# An antibody Fv against an AlpA family regulator

The starting design is an antibody Fv set against an AlpA family transcriptional regulator from Burkholderiales. Its acidic heavy CDR-H3 faces a basic target loop and the start of a helix, while the light chain lies along that helix.

Target: MNPPTQITYPAGALLRVSQICRNTKTGQPGLLPINRATWYKWIAAGRVPEGRKLGEKTTVWPIEQVLNIGHAADA

Starting design: VH: EVQLVQSGGDLVQPGGSLRLSCAVSGFTFSSYAMTWVRQAPGRGLEWVSLIEKSGTTYYADSVKGRFTISRDNSKNTLYLQMNSLRVEDTAVYYCARSDGDDPDDLYFEYWGQGTLVTVSS VL: DIQMTQSPSALSASVGDRVTITCQASQDIRMVLNWYQQKPGKAPKLLIYDADMLDTGVPSRFSGGGSGTDFTFTISSLQPEDIATYYCHQAMKYPLTFGQGTKVELK

Backbone model:
Amino acid sequence: MNPPTQITYPAGALLRVSQICRNTKTGQPGLLPINRATWYKWIAAGRVPEGRKLGEKTTVWPIEQVLNIGHAADA
Amino acid sequence: EVQLVQSGGDLVQPGGSLRLSCAVSGFTFSSYAMTWVRQAPGRGLEWVSLIEKSGTTYYADSVKGRFTISRDNSKNTLYLQMNSLRVEDTAVYYCARSDGDDPDDLYFEYWGQGTLVTVSS
Amino acid sequence: DIQMTQSPSALSASVGDRVTITCQASQDIRMVLNWYQQKPGKAPKLLIYDADMLDTGVPSRFSGGGSGTDFTFTISSLQPEDIATYYCHQAMKYPLTFGQGTKVELK
Repeated sequence: MNPPTQITYPAGALLRVSQICRNTKTGQPGLLPINRATWYKWIAAGRVPEGRKLGEKTTVWPIEQVLNIGHAADA
Repeated sequence: EVQLVQSGGDLVQPGGSLRLSCAVSGFTFSSYAMTWVRQAPGRGLEWVSLIEKSGTTYYADSVKGRFTISRDNSKNTLYLQMNSLRVEDTAVYYCARSDGDDPDDLYFEYWGQGTLVTVSS
Repeated sequence: DIQMTQSPSALSASVGDRVTITCQASQDIRMVLNWYQQKPGKAPKLLIYDADMLDTGVPSRFSGGGSGTDFTFTISSLQPEDIATYYCHQAMKYPLTFGQGTKVELK
């Protein structure tokens, strides 16, 4: 029995989509059990906030934002 | 090995009906969304319809009300029922599997071999 | 509906040339865009998913990039087996739509 893969980041970490989402084709784990396409569709639907750009090709999200997915407090 | 084997292509008259089949093997059929994509002779690819693993269906406007996508998980078979056929429906029809284990993974890695549907007087 | 416009419609290139194809979406599709290769008489073959991810077994000379509305597909060094028609495909919204295709031929 193989132990599950665990991904941990320090508080305040800024994460790229490749760190947030899993990739089932490559086997790369993600913080969430969803693929990139789902993440982008959630952003478009307003379920996830827009990312912050660090550069022209680098968009990031704070880890606290990612971990709060599904916490639909009285919005 | 993932395989998608198509059948049911034919020559039909305008207004006629035809059912296409796509028999699959090598994967758990019930776990994947399936799609139909067509290509008129000498033309580009056109998405036709998709059925999610949940059974939810989607259609291109050009075929809504005339075509019905369905699946029979017990037979590992995808179907496209085509009614009220028109000359502009003439195309090679491909079935394809959506790749990934998310319901929103809509990139198509595995395709059937294609089957020709000709609608002509 | 989201319209996908490819440029050019056709191109001729020599073996070893760098080939670039562009795809423009009529609306923001983030990175939910795929690239397919199709040879005459064959089903399409997925090359790139999610704008920049190479499918398993696809040679590294193929690459994709872009986000939002403007996307590129590049063959860094054209090989004879790359002669085909290439299609972009957006999967952000239904109806799913393809670009019109770009035919790549040997010069």

Structures and effects on binding are all computed, so treat them as plausible guesses rather than measurements. Numbering runs sequentially along each chain, and binder residues are marked heavy or light.

## The light chain along the helix

Round one tries heavy S98->L + heavy E109->D + light R30->L. Heavy S98 has no steady contact, heavy E109 pairs with target K25, and light R30 rests on target Y40 and pairs with E50. Is the binder predicted to become less sticky? No, it is predicted to be about equally sticky, so the starting design stays. Heavy L98 finds no steady partner, and heavy D109 keeps the salt bridge. Light L30 trades its own bridge for contact with target I43, perhaps an even exchange.

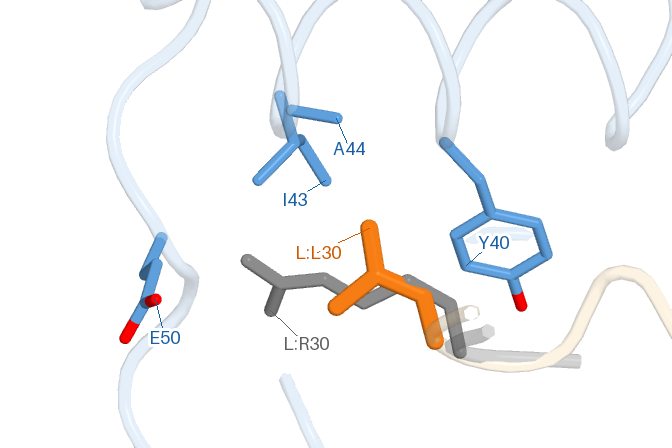
Light R30->L near target Y40, I43, A44 and E50, with the old side chain gray, the new one orange and the target blue. Each close-up shows one of several predicted models, with close polar atoms joined by dashes; only those that persist from model to model count as bonds in the text.

Round two tries light R30->Y alone, replacing the arginine that touches target Y40 and E50. What is the expected effect? Binding is expected to improve greatly, and this becomes the current lead. The tyrosine lies against target Y40, I43, A44 and E50, and hydrogen-bonds to E50. Its ring probably suits the nonpolar helix face while its hydroxyl serves the acid at the edge.

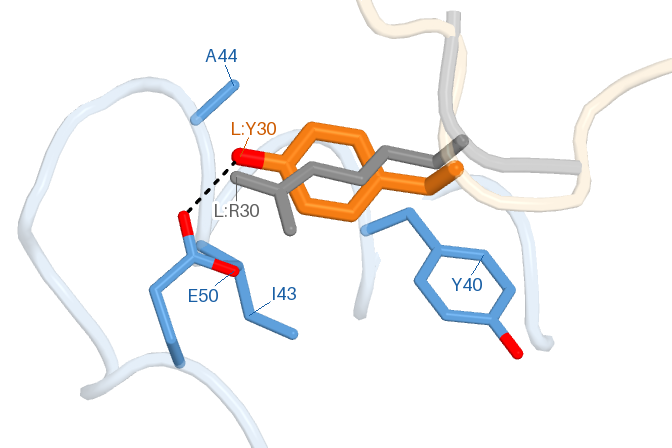
Light R30->Y beside target Y40, I43, A44 and E50.

Light A91->F enlarges a CDR-L3 residue that only grazes target K41. Is this predicted to be affinity-enhancing, affinity-reducing or neutral? The prediction is roughly neutral, and the mutation is set aside. The ring reaches target A37 and the backbone hydrogen-bonds to K41, but heavy D104 loses its contact with A37, so the changes may cancel.

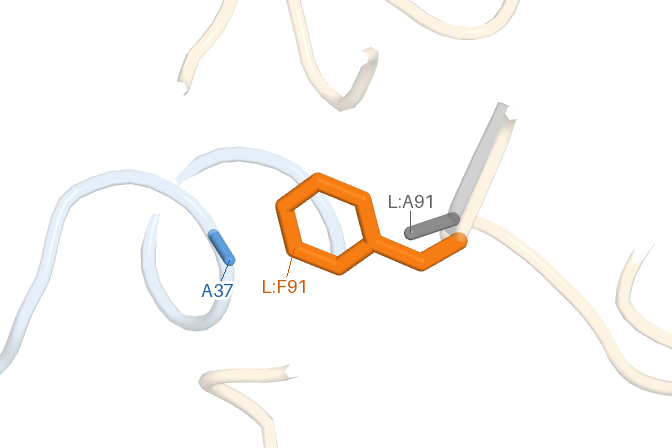
Light A91->F beside target A37.

## Where heavy and light loops meet the target

Next comes heavy D105->N + light Y30->L + light D50->Y. Heavy D105 hydrogen-bonds to target N35, light Y30 covers the helix face, and light D50 touches target R36. Is the variant expected to bind less well than the current lead? Yes, far weaker binding is predicted, and the lead stands. The model cannot place the variant reliably. Giving up the tyrosine at light 30 is a plausible cause, though the three effects cannot be separated.

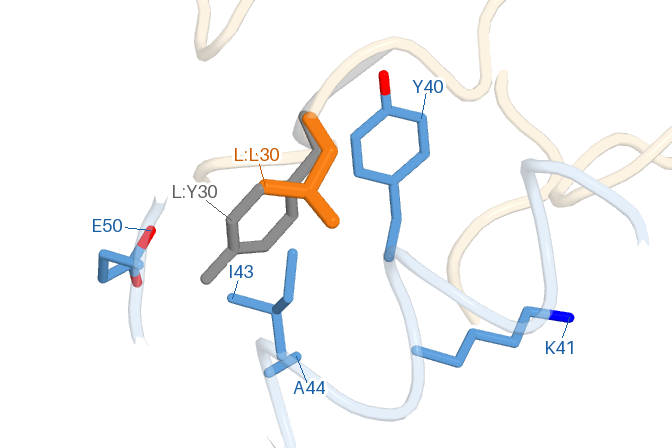
Light Y30->L, laid onto the earlier pose, near target Y40, K41, I43, A44 and E50.

Consider heavy D104->E + light V32->F. Heavy D104 touches target A37, hydrogen-bonds to T38 and pairs with K41, while light V32 sits against A37 and Y40. Is the modelled result less sticky? Yes, much less by prediction, with no dependable binding arrangement, so both are dropped. Each side chain grows beside target A37, and either could crowd it.

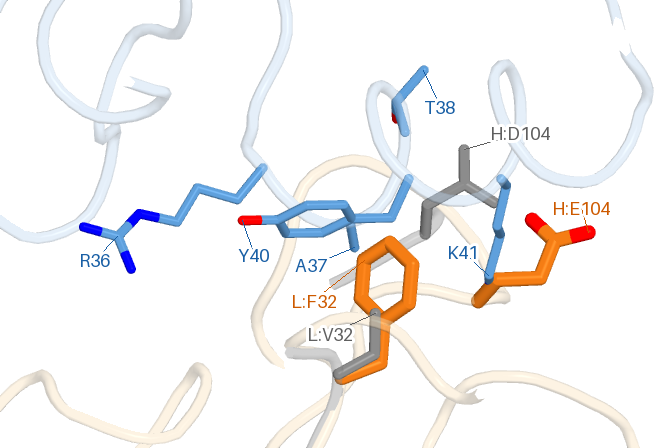
Heavy D104->E + light V32->F, laid onto the earlier pose, near target R36, A37, T38, Y40 and K41.

Heavy D104->G + light D52->W replaces that same heavy aspartate, along with a light one paired with target R36. What should we expect? Binding is expected to fall sharply, and the lead is unchanged. No clear docking emerges. Removing two acids from a basic surface is a likely reason.

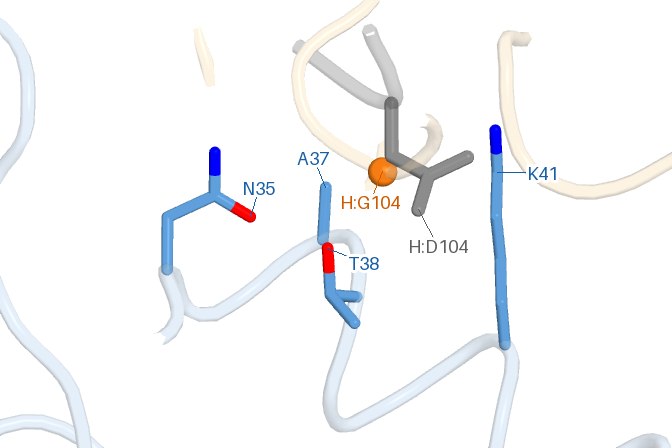
Heavy D104->G near target N35, A37, T38 and K41.

Now take light Y49->E + light A91->W + light M92->H. Light Y49, a framework residue, hydrogen-bonds to target N23 and leans on K25. Light A91 brushes target K41, and light M92 packs against it. How would you classify this variant? It is predicted to be strongly affinity-reducing and is discarded. Its placement is uncertain, so contacts cannot tell us which mutation is responsible.

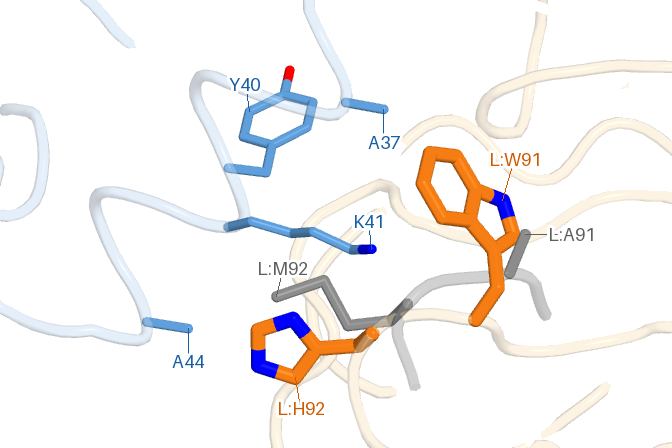
Light M92->H + light A91->W near target A37, Y40, K41 and A44.

## Around light CDR-L2 and heavy CDR-H3

Light D50->W puts a large ring in place of the aspartate touching target R36. Would poorer binding be expected? No, comparable binding is predicted, and the lead stays. Tryptophan spreads across target N23, N35 and R36. There is evidently room for a ring, but the wider contact brings no clear predicted gain.

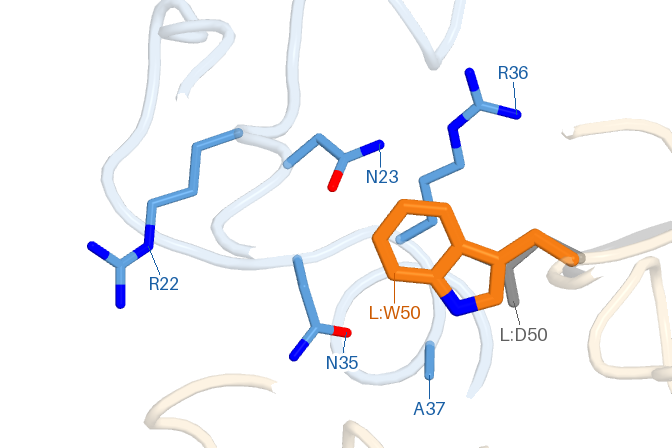
Light D50->W among target R22, N23, N35, R36 and A37.

Light Y49->F removes only the hydroxyl from the tyrosine that meets target N23 and K25. Does the modelled binder lose stickiness? Yes, it is predicted to, so tyrosine stays. The ring still rests on target K25, but the hydrogen bond to N23 disappears, which probably explains the loss.

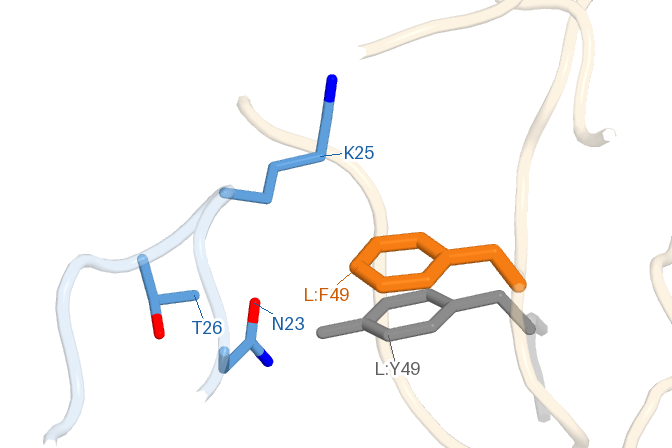
Light Y49->F near target N23, K25 and T26.

The next round combines heavy D101->T + light D50->Y + light M53->D. In the current lead, heavy D101 only skims target R22 and T24, and both light residues touch target R36. What effect is expected? Binding is expected to improve, and all three are carried forward. Heavy T101 makes a backbone hydrogen bond to target T24. Light Y50 lies on target R36 and A37 and hydrogen-bonds to the A37 backbone, while light D53 pairs with R36. A ring and an acid plausibly suit arginine well, but no single mutation can take the credit.

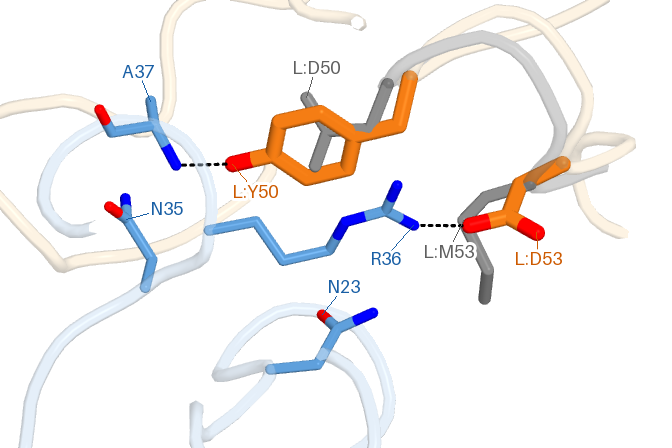
Light D50->Y + light M53->D near target N23, N35, R36 and A37.

What about heavy D102->N + heavy D104->S + light Y50->Q? The two aspartates pair with target R22 and K41 respectively, and light Y50 covers R36 and A37. Enhancing, reducing or neutral? The prediction is strongly affinity-reducing, so the lead holds. The model settles on no trustworthy complex, perhaps because two charges and a ring go at once.

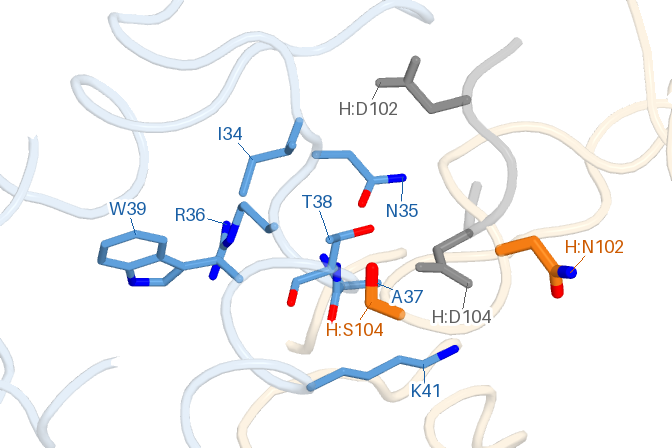
Heavy D104->S + heavy D102->N, laid onto the earlier pose, near target I34, N35, R36, A37, T38, W39 and K41.

Heavy D99->N + heavy Y107->D + light Y30->K alters two sites. Heavy D99 pairs with target K25, heavy Y107 leans on it, and light Y30 lies on the helix. Would weaker binding be expected? Yes, it is predicted to be much weaker, and none of the mutations is kept. Heavy N99 still touches target K25, while heavy D107 takes over the salt bridge. Light K30 pairs with target E50 but misses A44. New salt bridges apparently do not make up for two lost rings, though neither swap is tested alone.

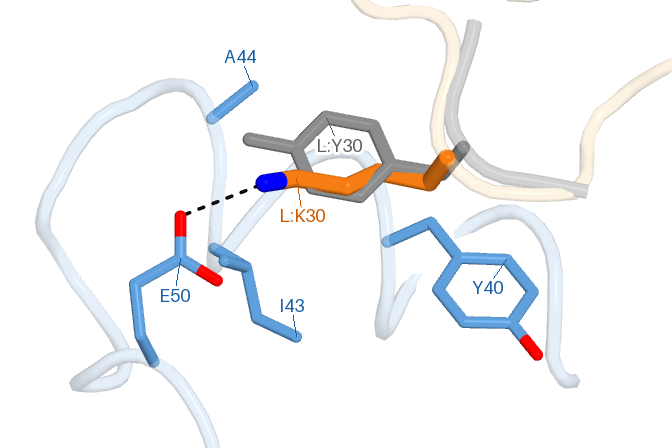
Light Y30->K beside target Y40, I43, A44 and E50.

Light Y50->K alone replaces the ring over target R36 and A37. Is this version predicted to be less sticky? Yes, far less in the prediction, which cannot position it with confidence, and tyrosine stays. Since aspartate, tryptophan and tyrosine can all be accommodated here, a positive charge beside target R36 is the likely trouble.

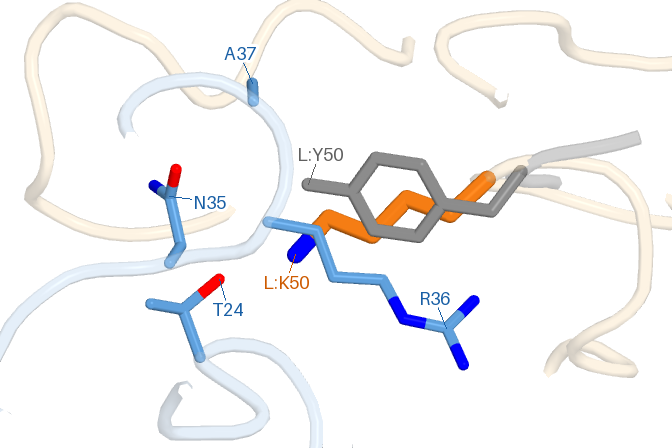
Light Y50->K near target T24, N35, R36 and A37.

## Beside the target's lysines

Heavy D99->G + light A91->F removes an acid paired with target K25 and enlarges the alanine grazing K41. What is the expected effect? Binding is expected to strengthen, and this becomes the current lead. Both new residues make only slight contact, while heavy D104 gains a hydrogen bond to target N35 and contact with A37. Glycine may let CDR-H3 settle differently, but the contacts do not clearly explain the gain. Light A91->F was neutral in an earlier background, and heavy D99->G is never tried alone.

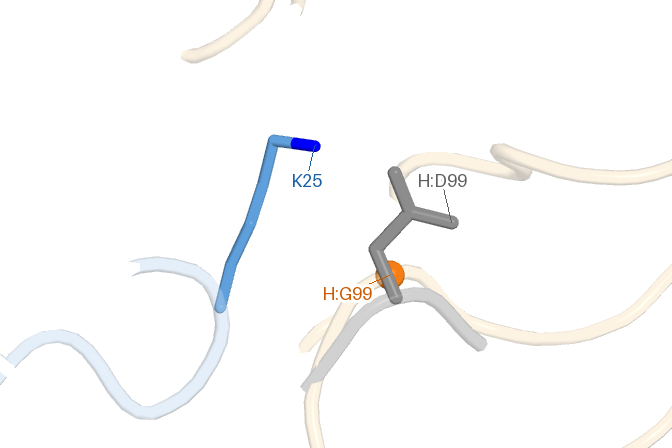
Heavy D99->G beside target K25.

Light Y49->S + light D53->L replaces the ring on target K25 and the acid paired with R36. Which class does it fall in? It is predicted to be affinity-reducing, and the lead remains. Serine makes no steady contact, and leucine touches target R36 without a salt bridge. Heavy D104 also loses its bridge to target K41. Any of these losses could contribute.

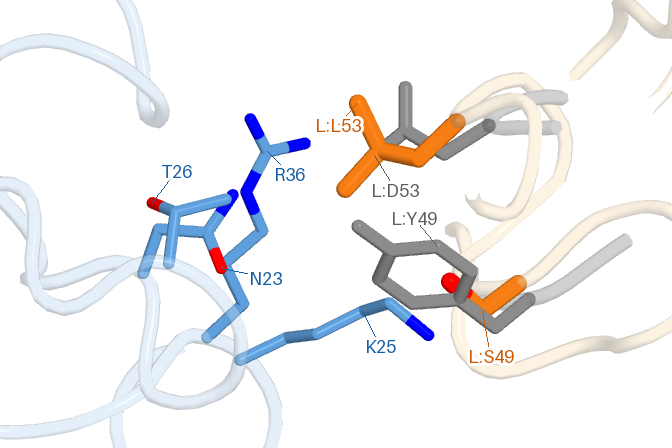
Light Y49->S + light D53->L near target N23, K25, T26 and R36.

## What this target wants

The best design carries heavy D99->G + heavy D101->T + light R30->Y + light D50->Y + light M53->D + light A91->F. Its interface is confidently modelled, and it is predicted to bind far better than the start.

Final design: VH: EVQLVQSGGDLVQPGGSLRLSCAVSGFTFSSYAMTWVRQAPGRGLEWVSLIEKSGTTYYADSVKGRFTISRDNSKNTLYLQMNSLRVEDTAVYYCARSGGTDPDDLYFEYWGQGTLVTVSS VL: DIQMTQSPSALSASVGDRVTITCQASQDIYMVLNWYQQKPGKAPKLLIYYADDLDTGVPSRFSGGGSGTDFTFTISSLQPEDIATYYCHQFMKYPLTFGQGTKVELK

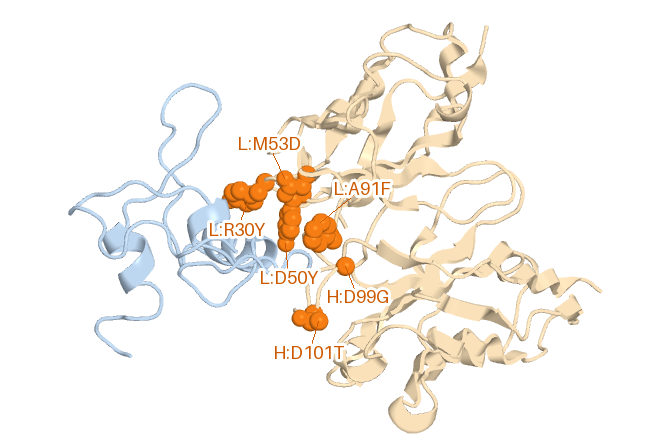
The whole final complex, with the target pale blue, the binder pale orange and side chains that differ from the start as orange spheres.

The predictions favor acids facing the target's basic residues: heavy D102 for R22, heavy D104 for K41, heavy E109 and light D55 for K25, and light D53 for R36. Heavy T101 and D105 add hydrogen bonds to target T24, and heavy D105 also reaches N35. Not every salt bridge is needed, as heavy G99 shows.

They also favor tyrosines, which offer both a ring and a hydroxyl. The clearest case is light Y30, across target Y40, I43 and A44 and bonded to E50. Light Y50 covers target R36 and A37, while light Y49 and heavy Y107 flank K25.

The predictions argue against lysine at light 50 and against removing the hydroxyl at light 49. Replacing light Y30 or heavy D104 also looks risky: every such variant is predicted to bind far worse, although each carries other mutations too.